Designing a nanobody against ribosomal protein bL25

The target is bL25, a protein of the bacterial large ribosomal subunit.

Target sequence: MKNYTFSVNAMYRKKRGTNNSRKIRLKNKFPSVIYGHEPRISIPITLDHDTVFHLQKNKNFYLKNIKIKINLDVYFVKIKNVQWHPFKQKLLHIDFIIINNNTII

Starting nanobody: QVQLVESGGGLVQAGGSLRLSCAASGSTSSIFAMGWYRQAPGKQRELVAAIFGYTYTNYADSVKGRFTLSRDNAKNTVYLQMNSLKPEDTAVYYCNVQSNSSYWGQGTQVTVSS

In silico complex, binder last:
């Protein structure tokens, strides 16, 4: 039986900051972060906006386990926080947290 | 359970080098991150360097260009090469490994004399 309900492809982000975030969003993508266990190690990633916007229409997206695949790396996560644009139906950022079904590197 | 064996700390003159290693054993198949933290007297523990996946590495700004983190996946071992050491690098260095939980080494003292 699968330990996840949703699967999303992502890319690692090498650059951070406001200017890089604006460039990502111009390409119809948005920045996100995966947080590890204590201590809070963070993995900056990029997600495709329309793919995630479609998935989040299912309310289980916020409740169930999500597989994030980045090349050969796989992370099992849950949503911790979601940032929406205040006036548009646009995702700006998602915080994910690692769950107990971590993948082998 | 993951067991960690740290080595490589010690006393060194400013400008010198040290190489730390941390070998993980036990239930290692689900490890997604390995790295090093440090804590100086009177300071909070801070990230020095960590590696995620195969190649994604995060360094503290204060060590970029001087420290290099590498991982031997076959041995589940992470190495921290510390070059151009400064007195400010003096701290206890802790290995951290993350899988279903967070695991810590016992810590190793690094002392950089001027």
């Amino acid at each position: 039986m699968k330990n996840y309900t949703f699967s999303v492809n992502a890319m690692y982000r090498k650059k951070r900051g406001t200017n890089n975030s604006r460039k990502i969003r111009l390409k119809n993508k948005f920045p996100s972060v995966i947080y590890g266990h204590e201590p809070r190690i963070s993995i900056p990633i990029t997600l495709d906006h329309d793919t995630v916007f479609h998935l989040q229409k299912n309310k289980n997206f916020y409740l169930k386990n999500i597989k994030i695949k980045i090349n050969l790396d796989v992370y099992f996560v849950k949503i911790k926080n979601v940032q929406w644009h205040p006036f548009k139906q646009k995702l700006l950022h998602i915080d994910f947290i690692i769950i107990n079904n971590n993948t082998i590197i | 359970q993951v067991q960690l064996v740290e080595s490589g700390g010690g006393l060194v003159q400013a400008g010198g080098s040290l190489r730390l290693s941390c070998a993980a054993s036990g239930s290692t198949s689900s490890i997604f991150a390995m790295g090093w933290y440090r804590q100086a007297p009177g300071k909070q523990r801070e990230l020095v360097a960590a590696i995620f996946g195969y190649t994604y590495t995060n360094y503290a700004d204060s060590v970029k260009g001087r420290f290099t983190l590498s991982r031997d996946n076959a041995k589940n071992t992470v190495y921290l090469q510390m070059n151009s050491l400064k007195p400010e690098d003096t701290a206890v260095y802790y290995c951290n490994v993350q899988s279903n939980s967070s695991y810590w080494g016992q810590g190793t003292q690094v002392t950089v004399s001027s």

The site combines strand residues, including Ile43, Pro44, Asp73, Tyr75 and Ile98, with loops carrying Tyr12 and the stretch from Gly36 to Ile41. The nanobody meets it with all three CDR loops and part of its framework. Numbering is sequential along each chain and follows no antibody scheme. All structures and binding outcomes here are computed predictions, and none has been measured. Each mutant is made from the reference, the best design so far, and compared with it.

1. The Ile31→Met + Ser102→Arg form is predicted to perform far worse than the reference. Binder Ile31 has no steady target contact, while Ser102 in CDR3 hydrogen-bonds to the backbone of target Glu38. Arginine may be too long for that spot, but the mutant has no reliable pose to inspect.

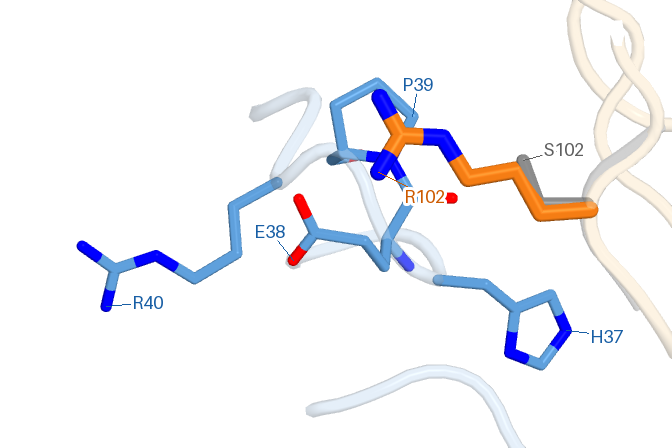
Ser102→Arg overlaid on the reference pose, with the old side chain gray, the new one orange and target His37 to Arg40 blue. Each close-up shows one of several predicted models, with close polar atoms joined by dashes; some don't hold up in repeat predictions, and the text doesn't count them.

2. The predicted effect of Thr55→Ser + Tyr56→His on binding is an improvement. In CDR2, position 55 makes no lasting contact in either form. Tyr56 lies against target Tyr12 and Pro44, whereas histidine keeps Tyr12 and trades Pro44 for Lys14. The smaller ring may fit better here, though it is not tested alone. Both mutations are carried forward.

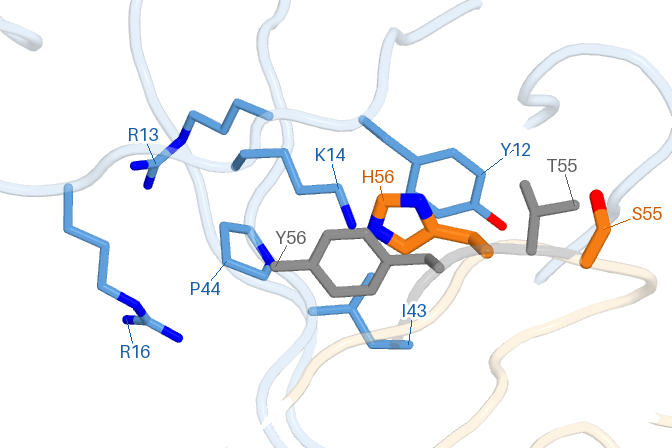
Thr55→Ser + Tyr56→His, with target Tyr12, Lys14 and Pro44.

3. Phe32→Ile + Asn58→Ser + Gln98→Trp appears highly detrimental to modelled binding. In the reference, Phe32 of CDR1 rests on target Gly36, His37, Tyr75 and Ile98. Binder Gln98 hydrogen-bonds to the backbone of target His37, while binder Asn58 only grazes the surface. Two well-engaged side chains change at once, and no convincing complex emerges.

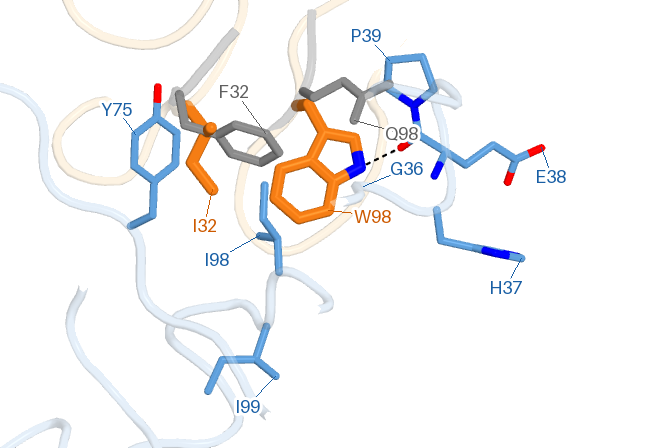
Phe32→Ile + Gln98→Trp, with target His37, Tyr75 and Ile98.

4. On this prediction, Thr57→Leu + Gln98→His would make binding much weaker. Binder Thr57 only brushes target Lys14, so suspicion falls on Gln98, which fits against target His37 and Ile41. A rigid ring may fail to reproduce glutamine's hydrogen bond, although the mutant's placement is too uncertain to tell.

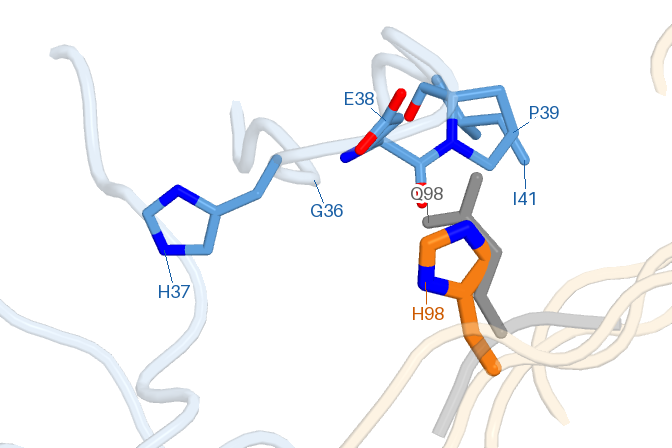
Gln98→His, with target His37, Pro39 and Ile41.

5. With Ser30→Asp + Gln98→Asn, the binder is expected to hold the target far less tightly, and its pose is unresolved. Binder Ser30 scarcely reaches target Asn101. Asparagine keeps the amide of Gln98 but is one carbon shorter, perhaps too short to reach the target His37 backbone. The new charge at position 30 could also contribute.

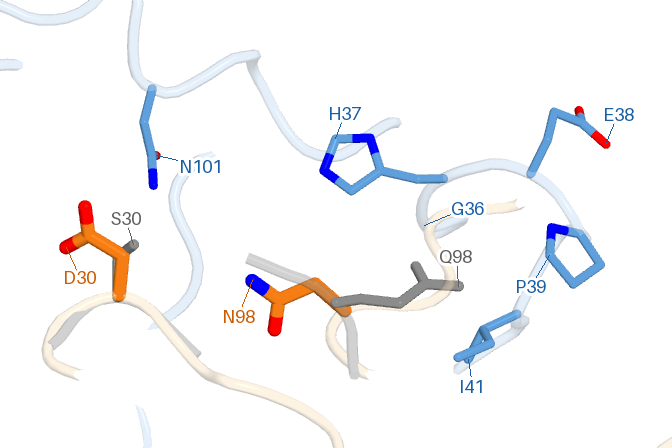
Ser30→Asp + Gln98→Asn overlaid on the reference pose, with target His37, Ile41 and Asn101.

6. The Asn100→Asp form is predicted to perform better than the reference. This CDR3 residue lightly touches target His37 before and after, and loses a faint contact with the target's own Asn100. Elsewhere, binder Phe32 gains target Ile104. A negative charge may suit this lysine-rich target, but no salt bridge appears to explain the gain. Asp100 is carried forward.

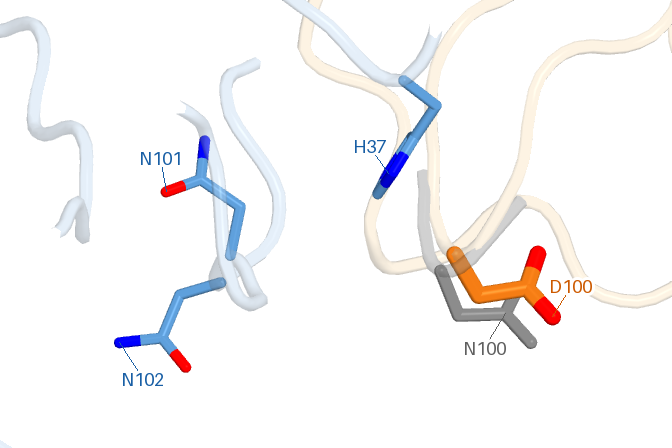
Asn100→Asp, with target His37, Asn101 and Asn102.

7. The computed effect of Ser29→Pro + Phe32→Trp + Tyr54→Asn on binding is a large reduction. Position 29 stays out of steady contact. Tryptophan keeps target Tyr75 and Ile98 but exchanges His37 and Ile104 for Gly36 and Ile43. Asn54 retains the backbone hydrogen bond to target Asp73 and loses Ile105. Binder Phe52 and Gln98 gain packing, while framework Trp104 loses target Arg40. The larger ring may be shifting the whole interface.

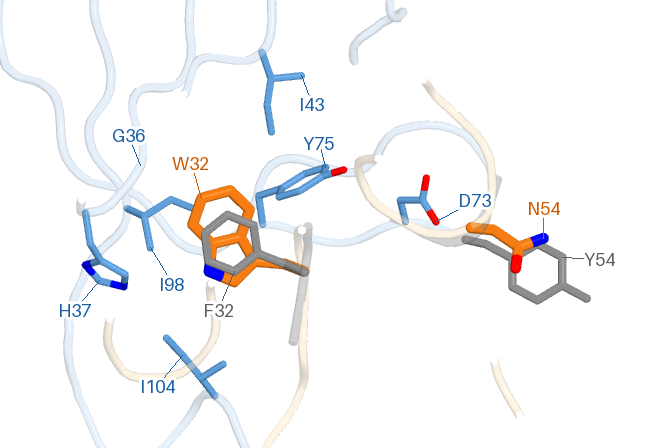
Phe32→Trp + Tyr54→Asn, with target His37, Ile43, Asp73 and Tyr75.

8. Ser29→Leu appears strongly detrimental to predicted binding, leaving no dependable pose. Binder Ser29 has no steady partner on the target, so contacts do not explain this. A small polar residue may be needed to maintain the shape of CDR1.

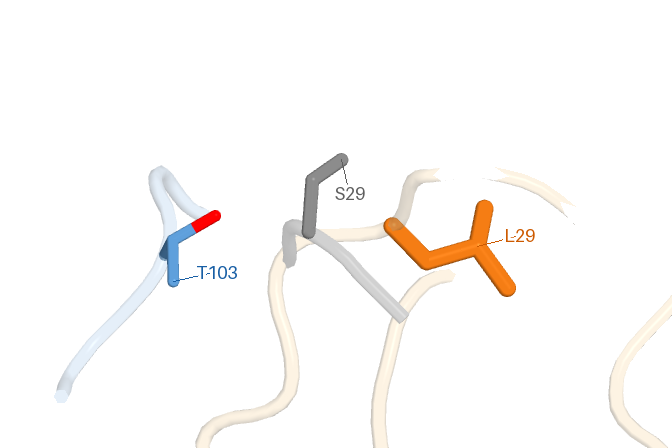
Ser29→Leu overlaid on the reference pose, with target Thr103.

9. On this prediction, His56→Val + Gln98→Tyr + Ser102→Tyr would make binding far weaker. Valine removes the ring lying against target Tyr12 and Lys14, and bulky tyrosines replace the CDR3 residues that meet target His37, Glu38 and Ile41. Crowding at that loop is plausible, but there is no trustworthy structure to confirm it.

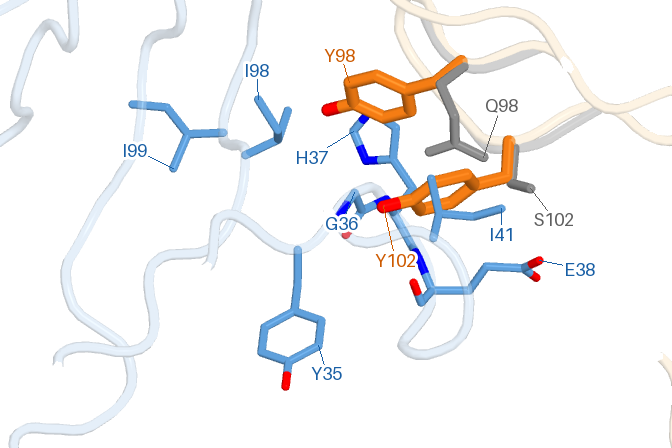
Gln98→Tyr + Ser102→Tyr overlaid on the reference pose, with target His37, Glu38 and Ile41.

10. With Ser29→Asn + Phe32→Leu + Tyr54→Gly, the nanobody is predicted to bind much less tightly and cannot be placed reliably. It gives up the aromatic rings that meet target Tyr75 and Ile105, and glycine may loosen CDR2. Position 29 is already sensitive on its own, so any of these mutations could be responsible.

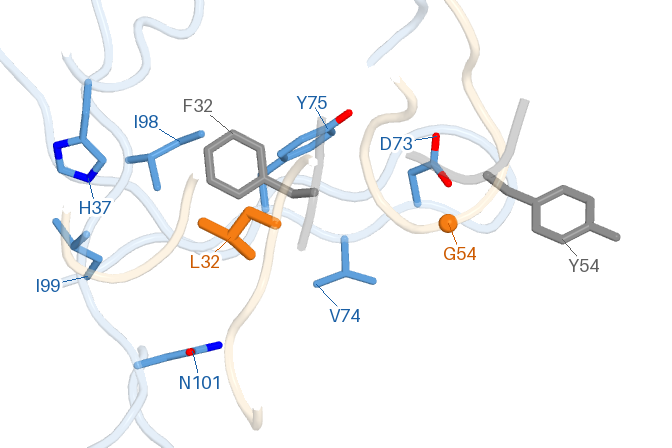
Phe32→Leu + Tyr54→Gly, with target His37, Asp73, Tyr75 and Ile98.

11. The Ile31→Leu + His56→Thr form performs far worse than the reference in the prediction, with no settled pose. Binder Ile31 only skims target Ile104, whereas His56 leans on target Tyr12 and Lys14. Threonine, like valine, is short and branched and may not replace a flat ring, though neither is tested alone.

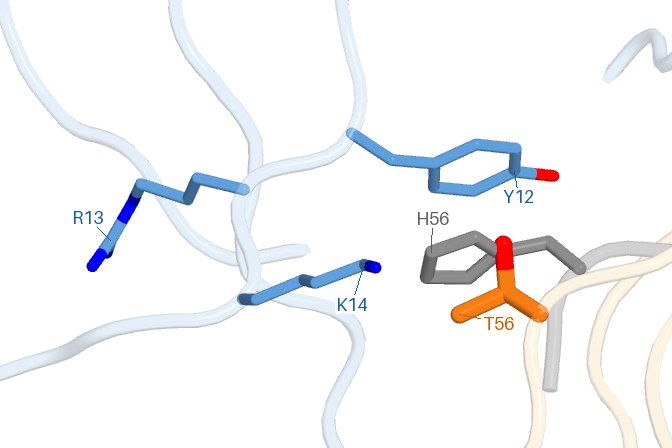
His56→Thr, with target Tyr12, Arg13 and Lys14.

12. The modelled effect of Tyr54→Leu + Thr57→Ile + Asn58→Gln on binding is an improvement. Leu54 keeps the backbone hydrogen bond to target Asp73 and packs against Leu72 instead of Ile105. The longer Gln58 turns a glancing touch on target Pro44 into packing, while Ile57 has no steady contact. These gains may outweigh the loss of target Ile104 by binder Phe32. All three mutations enter the reference and share the credit.

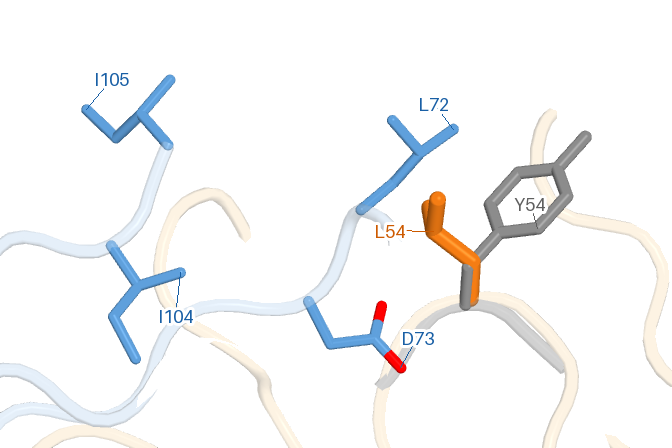
Tyr54→Leu, with target Leu72, Asp73 and Ile105.

13. Phe52→Tyr + Asn96→Ala appears severely detrimental to computed binding, and the complex becomes uncertain. Binder Phe52 sits on target Ile43, while Asn96 only grazes target Glu38 and Ile41. A hydroxyl may be costly to bury against isoleucine, or Asn96 may help support CDR3.

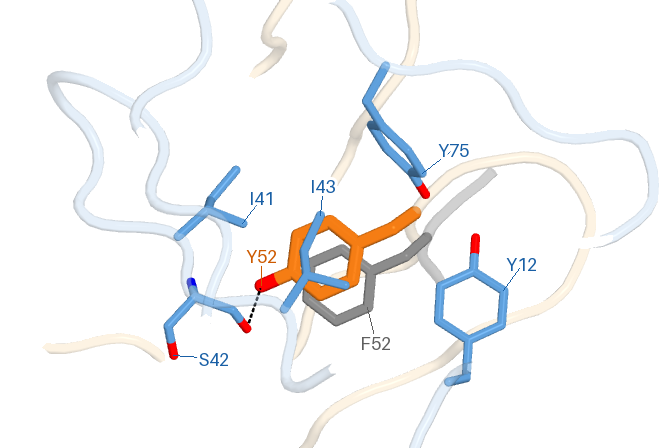
Phe52→Tyr, with target Ile41, Ile43 and Tyr75.

14. On this prediction, Phe32→Ser would make binding much weaker, with no credible pose remaining. This mutation isolates position 32. Small, polar serine presumably cannot cover the surface that phenylalanine spans across target His37, Tyr75 and Ile98.

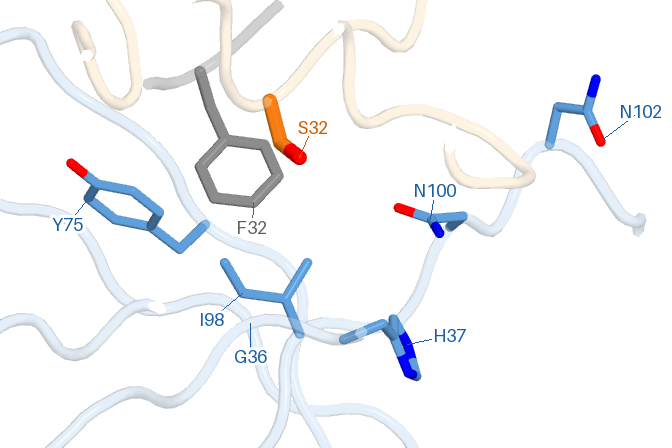
Phe32→Ser, with target His37, Tyr75 and Ile98.

15. With Phe52→Ile + Gly53→Tyr + Asn96→Ser, the binder is expected to hold the target far less tightly. In the reference, Phe52 covers target Ile43, and the Gly53 backbone hydrogen-bonds to target Tyr75. That close approach may leave little room for tyrosine, but with several changes and no clear pose the cause stays open.

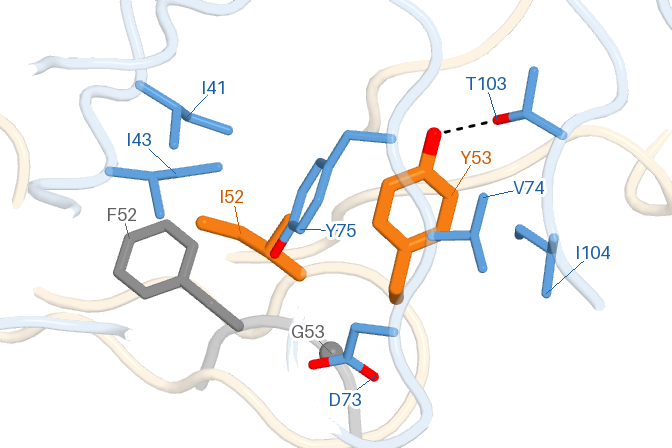
Phe52→Ile + Gly53→Tyr, with target Ile43, Asp73 and Tyr75.

16. The Phe32→Val + Gln58→Leu form is predicted to perform far worse than the reference, and its placement is unreliable. Valine is hydrophobic but probably too small to bridge target His37, Tyr75 and Ile98. Replacing Gln58, which lies against target Pro44, may add to the loss.

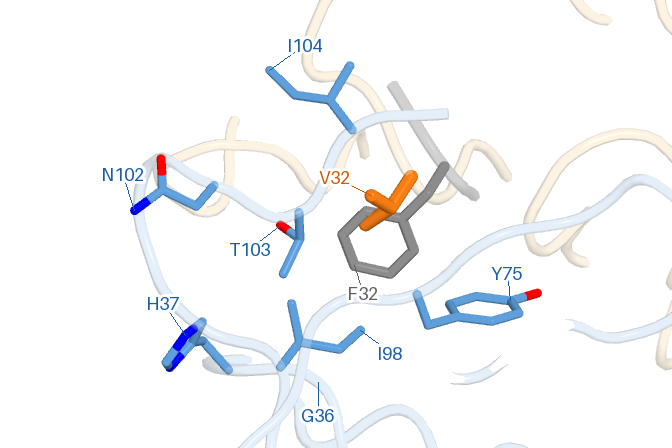
Phe32→Val, with target His37, Tyr75 and Ile98.

17. The predicted effect of Phe32→Ile + Leu54→Tyr on binding is a large reduction, with no well-defined complex. Tyrosine replaces the leucine that meets target Leu72, but earlier references accommodate it. The likelier cause is loss of the Phe32 ring beside target His37 and Tyr75.

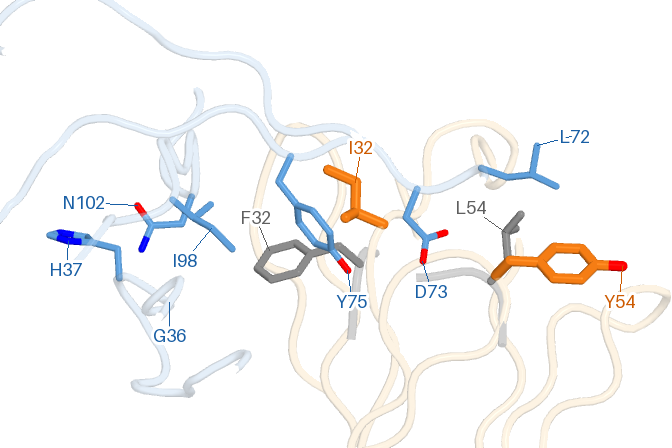
Phe32→Ile + Leu54→Tyr, with target His37, Leu72, Asp73 and Tyr75.

18. Ser29→Asn + Ser102→His appears highly detrimental to modelled binding and leaves the pose in doubt. Binder Ser102 now touches and hydrogen-bonds to target Glu38, an arrangement that histidine may be too large to keep. Ser29 only brushes target Ile105, yet its earlier sensitivity makes it a suspect too.

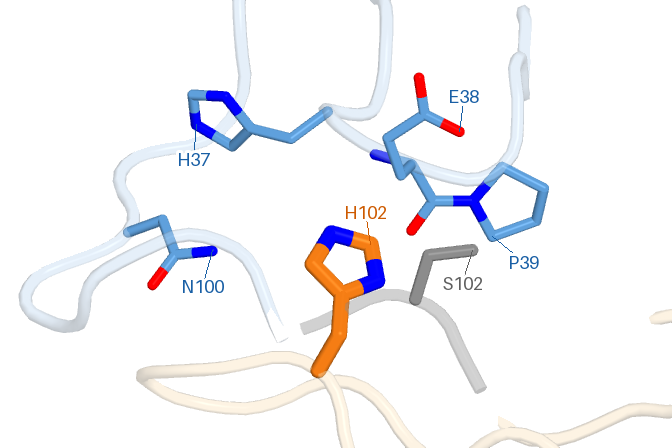
Ser102→His, with target His37, Glu38 and Pro39.

19. On this prediction, Ser30→Tyr + Gly53→Lys would make binding weaker. Tyr30 gains contact with target Asn101 and Asn102. Lys53 lies along target Asp73 and Tyr75 and hydrogen-bonds to the Val74 backbone, but glycine's bond to Tyr75 is gone. Binder Leu54 also loses target Leu72 and Asp73, and binder Tyr37 loses target Ile41. The added contacts apparently do not repay the disruption of the CDR2 backbone bonds.

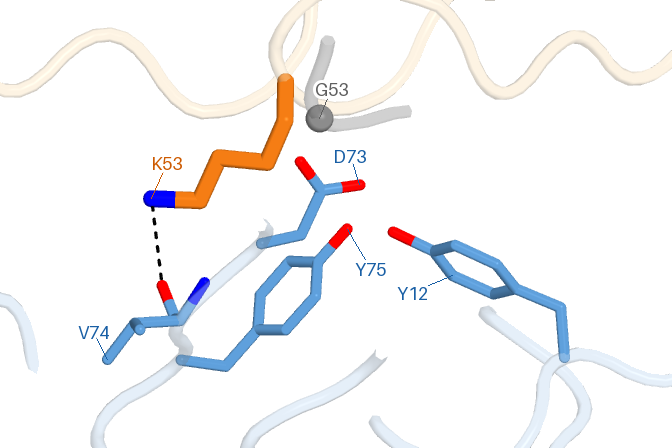
Gly53→Lys, with target Asp73, Val74 and Tyr75.

The best design is mutant 12, which carries Tyr54→Leu + Thr55→Ser + Tyr56→His + Thr57→Ile + Asn58→Gln + Asn100→Asp. It is predicted to bind far better than the starting nanobody, and its interface is modelled with confidence.

Final sequence: QVQLVESGGGLVQAGGSLRLSCAASGSTSSIFAMGWYRQAPGKQRELVAAIFGLSHIQYADSVKGRFTLSRDNAKNTVYLQMNSLKPEDTAVYYCNVQSDSSYWGQGTQVTVSS

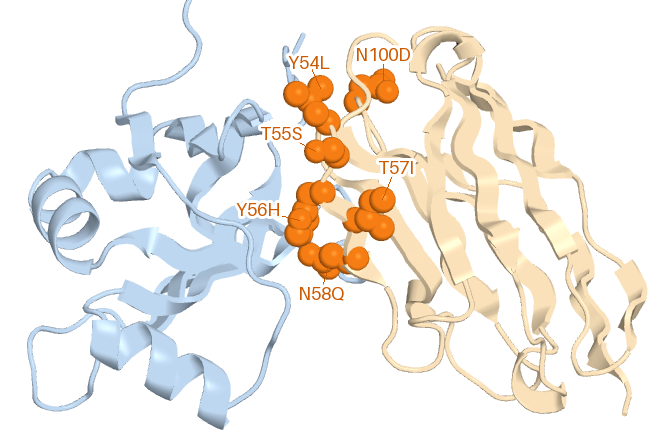
The final complex, with the target pale blue, the binder pale orange and side chains that differ from the start as orange spheres.

The predictions favor a binder built around Phe32, whose ring covers target His37, Tyr75 and Ile98. Every mutant with a smaller or larger side chain there fares much worse, although only serine is tested alone. In CDR3 they favor the long amide of Gln98 at the target His37 backbone and the small hydroxyl of Ser102 at target Glu38, both inferred from combined mutations, along with aspartate at position 100. Framework Tyr37 and Trp104 supply aromatic packing around target Ile41.

In CDR2, the favored arrangement keeps nonpolar Phe52 on target Ile43, with Gly53 and Leu54 forming backbone hydrogen bonds to target Tyr75 and Asp73. Positions 54 to 58 offer room for improvement, and the preferred combination places leucine at target Leu72, histidine at target Tyr12 and glutamine at target Pro44. The predictions argue against bulk at binder positions 53 and 102, against replacing Phe32 or Gln98, and against assuming that a residue with little contact, such as Ser29, is free to change.